Reading substitutions in a nanobody against an MmcQ/YjbR protein

The target, an MmcQ/YjbR family DNA-binding protein from Chitinophagaceae: MKFHLPYRFLLKELYPVRPVIRKMLGGYALLVDKKVFLLLREAPTNPEFNGVFIAVLPEFYDEMKIEIHNSRMEFDLDGSKNSWIFISEDLPDFKEKVIKACTLIKNNDKRIGKI

The starting nanobody: QVQLQESGGGLVQAGGSLRLSCAASGNTFSIRSMGWYRQAPGKEREFVASILRSGRTYYADSVKGRFTISRDNAKNTVYLQMNSLKPEDTAVYYCAVFTLLTSGDFSFRDYWGQGTQVTVSS

The target site combines a largely hydrophobic set of strand residues (Met24, Val36, Leu39, Arg41, Phe53, Trp84) with loops bearing Leu25, Thr45, Asn46, Glu48, Phe49 and Phe75 through Asp78. The binder's CDR3 covers the strand residues, while CDR1 and CDR2 meet the loops. Numbering runs sequentially along each chain, with no antibody scheme.

Every structure and every effect on binding here comes from computation, not experiment. Each step substitutes binder residues in the reference, the best design so far.

1. Problem: Binder Leu52 in CDR2 packs against target Phe49 and Asp76, and Ser107 in CDR3 against target Leu25. What does L52Q + S107I do? Solution: It is predicted to diminish binding, so the reference stays. The variant has no reliable pose, leaving its contacts unknown and neither substitution singled out.

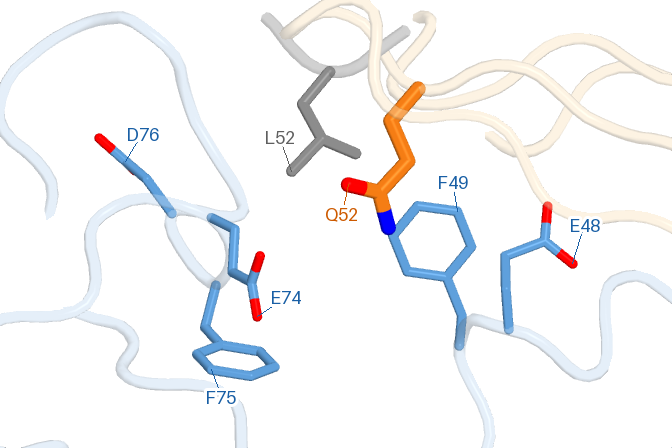
L52Q near target Glu48, Phe49 and Asp76, with the old side chain gray, the new one orange and target residues blue. Only one of the repeated predictions is pictured each time, with dashes for its possible hydrogen bonds; the text counts only contacts that most of the models share.

2. Problem: Binder Ser33 touches target Phe49, Leu100 touches target Trp84, and Phe106 lies on target Met24, Val36 and Leu39. How does S33N + L100F + F106Y fare? Solution: The trio is expected to enhance affinity and becomes the reference. Asn33 adds hydrogen bonds to target Asn46 and Glu48, Phe100 extends to target Leu39 and Phe53, and Tyr106 gains target Trp84. Fuller hydrophobic coverage and new polar pairing may both help, though their shares cannot be separated.

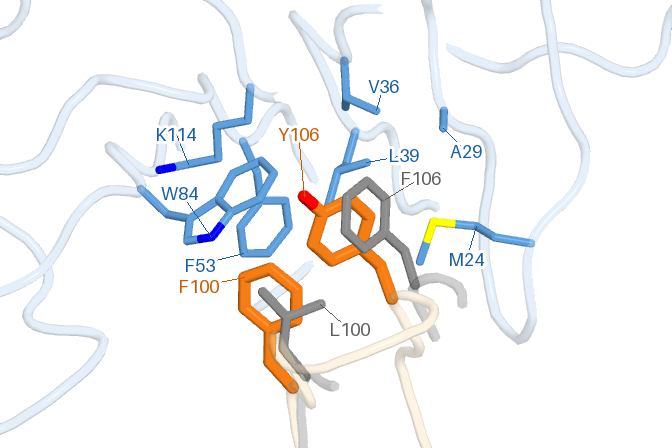
F106Y and L100F among target Met24, Val36, Leu39, Phe53 and Trp84.

3. Problem: Binder Arg32 in CDR1 packs on target Phe49 and Leu77, hydrogen-bonds to the Leu77 backbone and forms a salt bridge with target Asp78. What follows from R32L? Solution: By the model, this variant is more likely to bind, and it is carried forward. Leu32 keeps the packing and gives up the polar bonds. A compact hydrophobic side chain probably suits these nonpolar neighbors, and exposed salt bridges often contribute little.

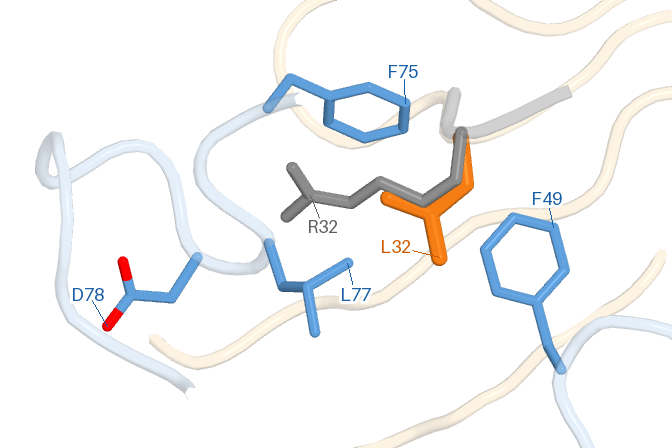
R32L beside target Phe49, Leu77 and Asp78.

4. Problem: Neither binder Phe29 in CDR1 nor Thr57 in CDR2 has a stable target contact. What is the effect of F29S + T57A? Solution: Predicted affinity is about the same, and the reference stands. The smaller residues also stay clear of the target, which plausibly explains the tolerance.

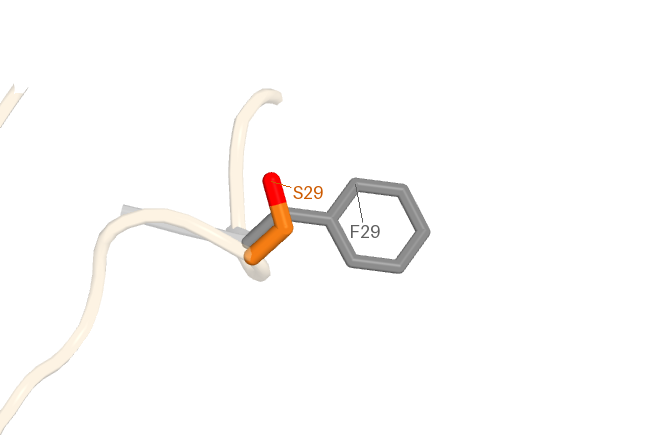
F29S, with no target residue near enough to draw.

5. Problem: Binder Arg109 in CDR3 rests against target Leu25. How does R109Y compare? Solution: Predicted binding is greatly diminished, and Arg109 stays. Tyr109 still touches Leu25. Elsewhere, binder Leu32 leaves target Phe49 while binder Asp110 gains a salt bridge to target Arg41. These mixed changes offer no clear explanation.

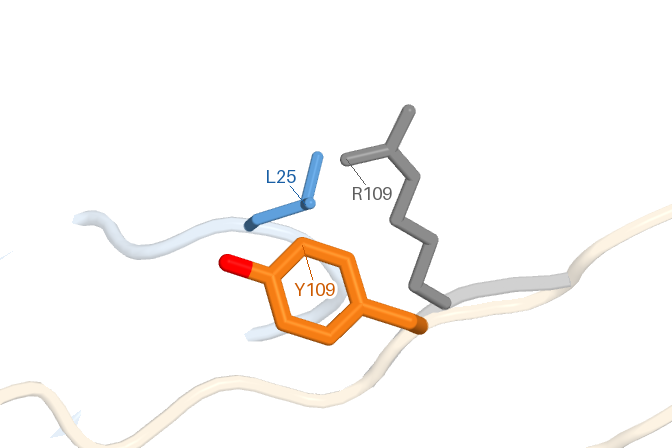
R109Y next to target Leu25.

6. Problem: Binder Ile31 in CDR1 makes no lasting contact with the target. What happens with I31Y? Solution: The substitution is expected to reduce affinity sharply and is dropped. Tyr31 finds no partner either, and binder Thr102 loses target Trp84. An indirect effect on loop shape is possible, but the contacts do not establish it.

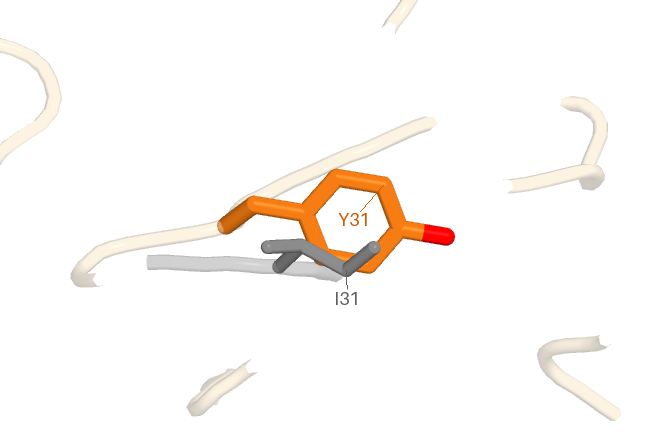
I31Y, with no target residue within drawing range.

7. Problem: Binder Tyr58 in CDR2 grazes target Glu48, while Tyr106 covers target Met24, Val36, Leu39 and Trp84. What does Y58F + Y106F bring? Solution: The model makes this variant far less likely to bind, so both tyrosines remain. Phe58 packs on Glu48 and Phe106 keeps the same partners, but binder Thr102 again loses Trp84. One or both hydroxyls may matter, although no lost hydrogen bond accounts for the result.

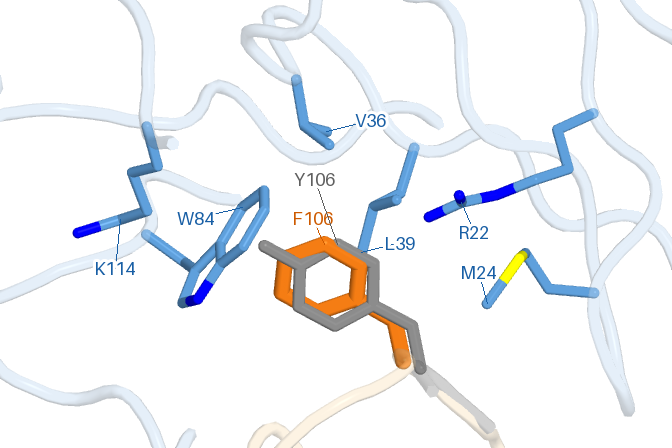
Y106F amid target Met24, Val36, Leu39, Trp84 and Lys114.

8. Problem: In CDR2, binder Arg53 currently has no firm contact and Ser54 only brushes target Glu74. Binder Phe100 packs on target Leu39, Leu77 and Trp84. How does R53K + S54L + F100M fare? Solution: Reduced affinity is expected, and the reference holds. Lys53 reaches target Asp76, Leu54 meets target Glu74, Phe75 and Asp76, and Met100 trades Leu39 for target Phe53. Losing the rigid ring, or placing leucine beside acidic groups, could outweigh the added contact.

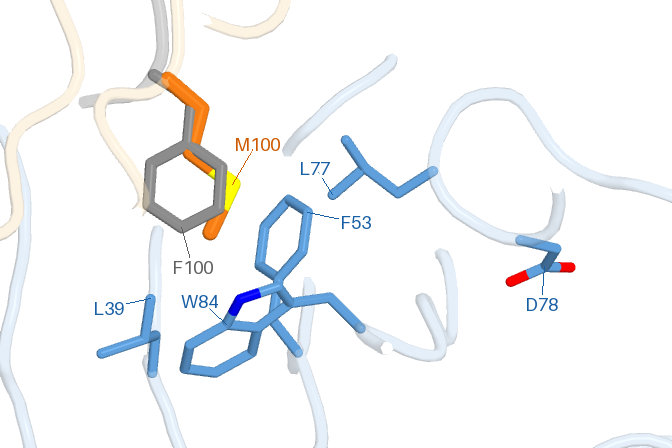
F100M near target Leu39, Phe53, Leu77 and Trp84.

9. Problem: Binder Arg53 and Ser54 remain at the fringe, and Tyr106 lies on target Met24, Val36, Leu39 and Trp84. What comes of R53Y + S54E + Y106F? Solution: The combination is predicted to diminish binding severely and is set aside. No dependable pose emerges. Removing a positive charge and adding a negative one near the target's acidic loop may cause repulsion, but Y106F, shared with step 7, could also contribute.

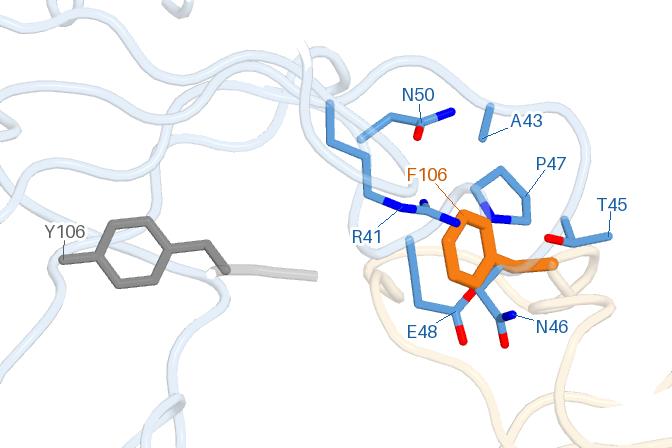
Y106F with the variant overlaid on the reference pose, showing target Arg41, Thr45, Asn46 and Glu48.

10. Problem: Binder Leu52 packs on target Phe49, and Thr57 has no regular partner. What does L52T + T57A do? Solution: This pair is predicted to boost binding and becomes the reference. Thr52 retains Phe49, while Ala57 stays out of contact. Since T57A was part of the neutral step 4, Thr52 is the likelier contributor, perhaps because a short, branched side chain fits better here. Neither substitution is tested alone.

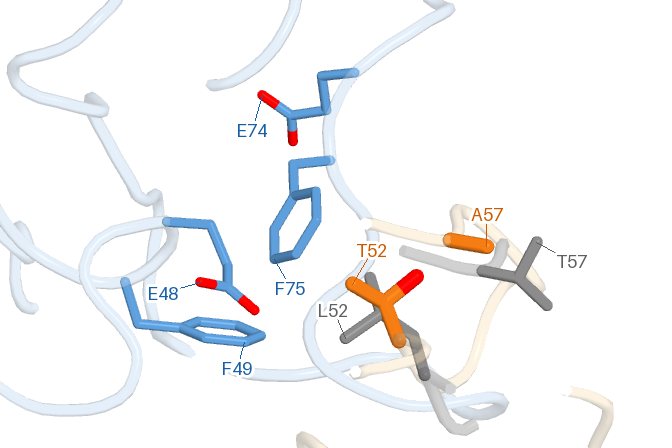
L52T and T57A with target Glu48, Phe49, Glu74 and Phe75.

11. Problem: Binder Leu32 sits against target Phe49 and Leu77. How does L32M compare? Solution: A large reduction in affinity is expected, so leucine stays. Met32 touches the same residues, but binder Asn33 loses its hydrogen bond to target Asn46 and binder Thr52 leaves Phe49. The longer, more flexible chain may unsettle its neighbors, suggesting that shape matters as well as hydrophobicity.

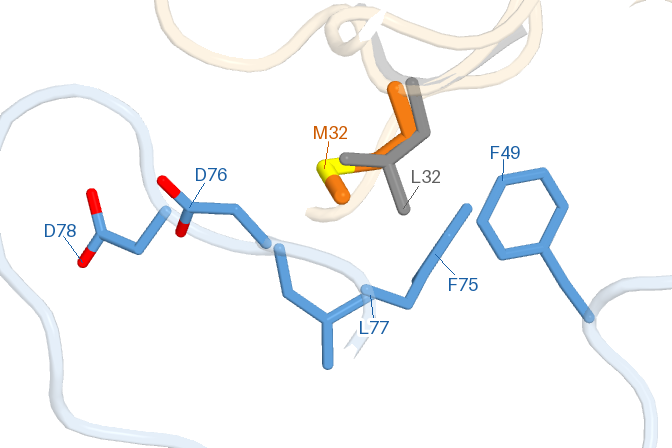
L32M beside target Phe49, Phe75 and Leu77.

12. Problem: Binder Leu32 touches target Phe49 and Leu77, while Asn33 touches Phe49 and hydrogen-bonds to target Asn46 and Glu48. What follows from L32W + N33Y? Solution: The variant is much less likely to bind, by the model, and is not kept. The pose shifts: Trp32 leaves Phe49 and reaches target Phe53 and Phe75, and Tyr33 keeps only the Phe49 packing. Together the rings are probably too bulky for the earlier arrangement.

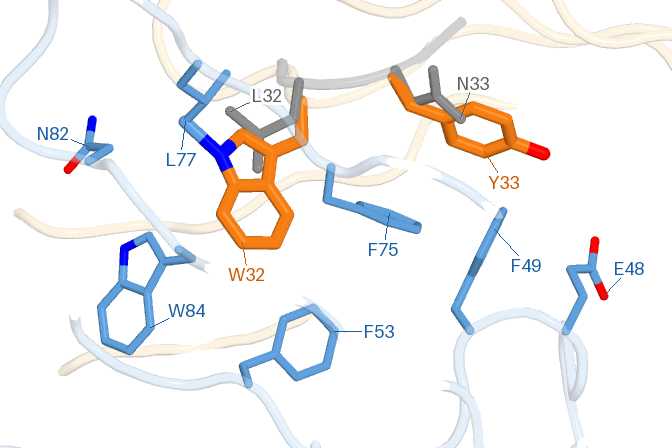
L32W and N33Y near target Glu48, Phe49, Phe53, Phe75 and Leu77, with the old binder overlaid on the variant's pose.

13. Problem: Binder Ser107 lies against target Leu25. What is the effect of S107R? Solution: It is predicted to diminish binding, and serine remains. Arg107 gains no partner beyond Leu25, and binder Phe100 loses target Phe53. A small residue may suit this spot, which would also fit the result with isoleucine in step 1.

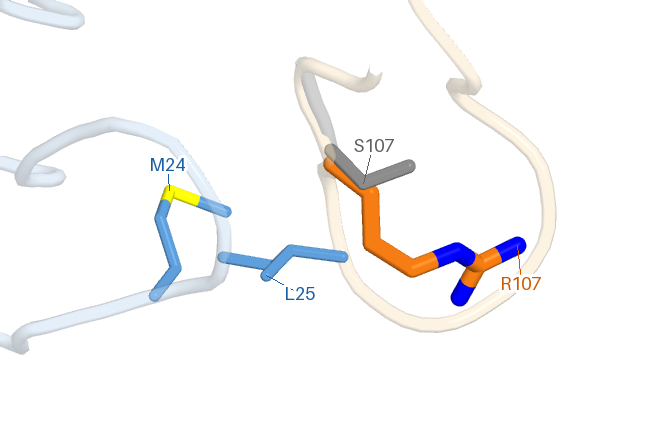
S107R beside target Met24 and Leu25.

14. Problem: Binder Phe98 in CDR3 packs against target Arg41, Asn46 and Phe49. What happens with F98I? Solution: Expected affinity falls steeply, leaving the reference unchanged. Ile98 no longer packs on Arg41, binder Asn33 loses its bond to Asn46, and binder Phe100 leaves target Phe53. A flat aromatic ring probably spans the arginine and phenylalanine in a way isoleucine cannot.

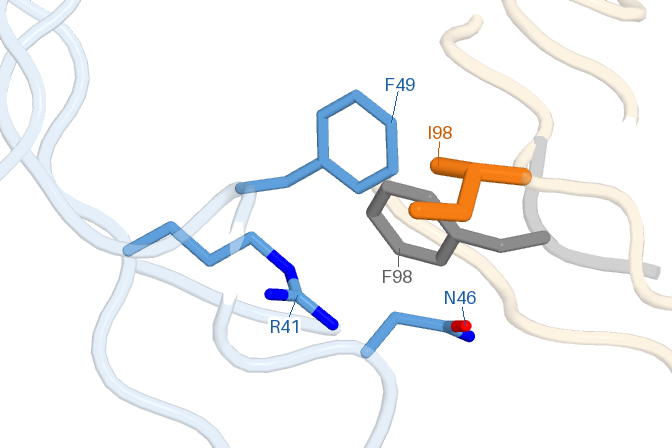
F98I among target Arg41, Asn46 and Phe49.

15. Problem: Binder Asn33 bonds to target Asn46 and Glu48, and Tyr106 covers target Met24, Val36, Leu39 and Trp84. Binder Phe108 packs on target Met24, Gly26, Leu39, Arg41 and Phe53, with a backbone hydrogen bond to target Leu25. How does N33S + Y106I + F108M fare? Solution: The model rates it far less likely to bind, and it is discarded. Ser33 preserves the hydrogen bonds, but Ile106 loses Val36, and Met108 loses Leu39 despite new contacts with the target's glycines. Poorer filling of the hydrophobic patch without the rings is a plausible cause.

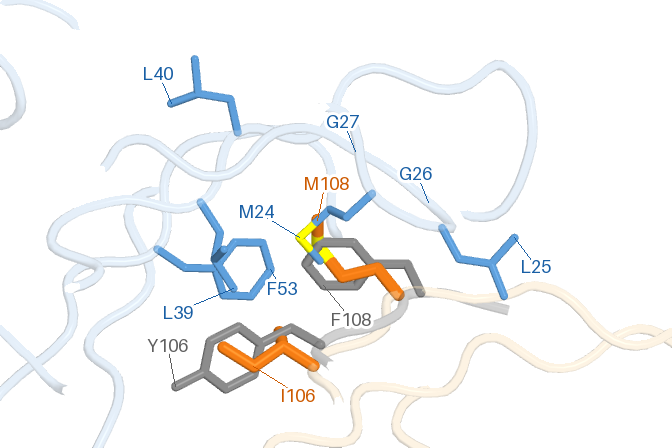
F108M and Y106I near target Met24, Leu25, Gly26, Leu39 and Phe53.

16. Problem: Binder Phe100 packs on target Leu39, Phe53 and Trp84, Phe108 occupies the adjoining patch around target Met24 and Arg41, and Arg109 touches target Leu25. What does F100E + F108L + R109S bring? Solution: These substitutions are expected to reduce affinity greatly, and none is kept. The model cannot place the variant with confidence. A carboxylate on a hydrophobic surface and the loss of aromatic packing are reasonable suspects.

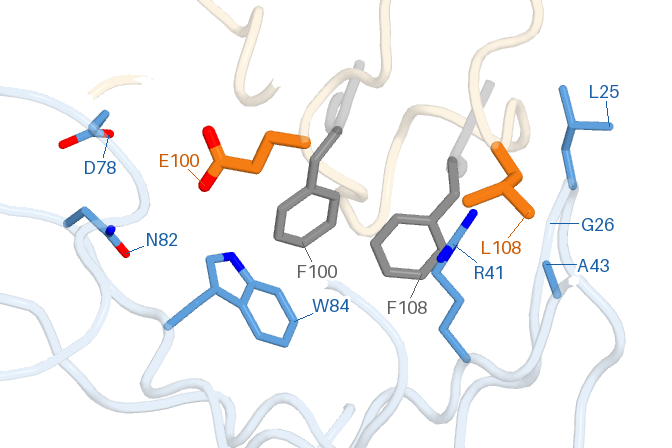
F108L and F100E with the variant overlaid on the reference pose, showing target Leu25, Arg41, Asp78 and Trp84.

17. Problem: Binder Phe29 has no steady partner, Asn33 bonds to target Asn46 and Glu48, and Arg109 touches target Leu25. What comes of F29S + N33S + R109Y? Solution: Predicted binding is essentially unchanged, so the reference stays. Ser29 gains backbone hydrogen bonding with target Ser80 and Lys81, Ser33 keeps only its packing on target Phe49, and Tyr109 holds Leu25. Gains may offset losses. The contrast with step 5 suggests that the cost of R109Y depends on the surrounding sequence.

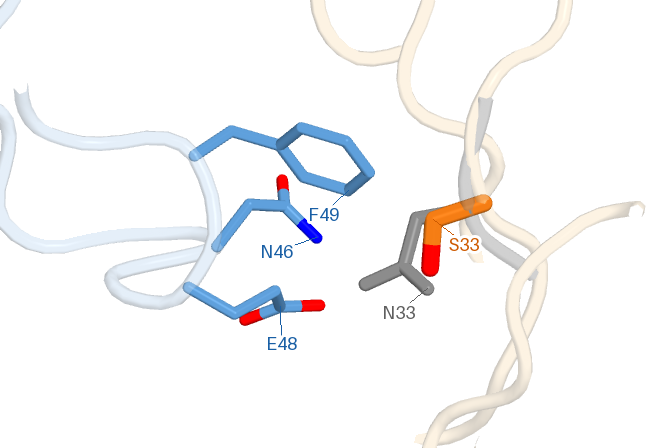
N33S beside target Asn46, Glu48 and Phe49.

18. Problem: Binder Arg53 now packs on target Asp78, and Phe100 on target Leu39, Phe53 and Trp84. What does R53M + F100V do? Solution: The pair is predicted to diminish binding greatly and is not adopted. Met53 only skims target Asp76 and Leu77, while Val100 loses the hydrophobic partners and just grazes Asp78. Valine is probably too short, and removing a positive charge near the acidic loop may add to the cost.

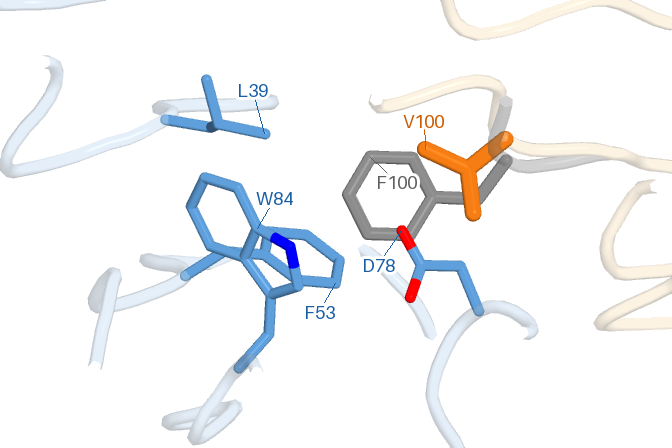
F100V with target Leu39, Phe53, Asp78 and Trp84.

The best design overall is the reference from step 10, carrying R32L + S33N + L52T + T57A + L100F + F106Y. Its modelled interface is confident, and it is predicted to bind far better than the start.

Its sequence: QVQLQESGGGLVQAGGSLRLSCAASGNTFSILNMGWYRQAPGKEREFVASITRSGRAYYADSVKGRFTISRDNAKNTVYLQMNSLKPEDTAVYYCAVFTFLTSGDYSFRDYWGQGTQVTVSS

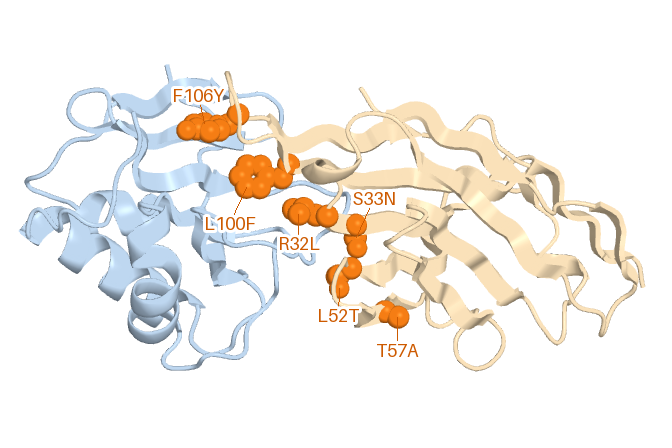
The whole final complex, with the target pale blue, the binder pale orange and side chains that differ from the start as orange spheres.

The predictions favor an aromatic CDR3. Binder Phe98 spans target Arg41 and Phe49, while Phe100, Tyr106 and Phe108 cover the hydrophobic patch of target Met24, Val36, Leu39, Phe53 and Trp84. Only Phe98 is tested alone, but every variant that removes one of these rings fares worse. Binder Phe108 also pairs its backbone with target Leu25, and binder Asp110 hydrogen-bonds to target Thr45 and Asn46.

Around target Phe49, the model prefers compact binder side chains: leucine at 32, probably threonine at 52, and a small polar residue at 33 that can reach target Asn46 and Glu48. Binder Ser107 and Arg109 are the safer choices beside target Leu25, as is Arg53 near the acidic loop.

The predictions argue against longer or bulkier residues at binder positions 32 and 107, tyrosine at 31, and, more tentatively, negative charge at 54 or 100. Added contacts or a salt bridge alone do not ensure better predicted binding; fit to the target's nonpolar surface appears to matter more.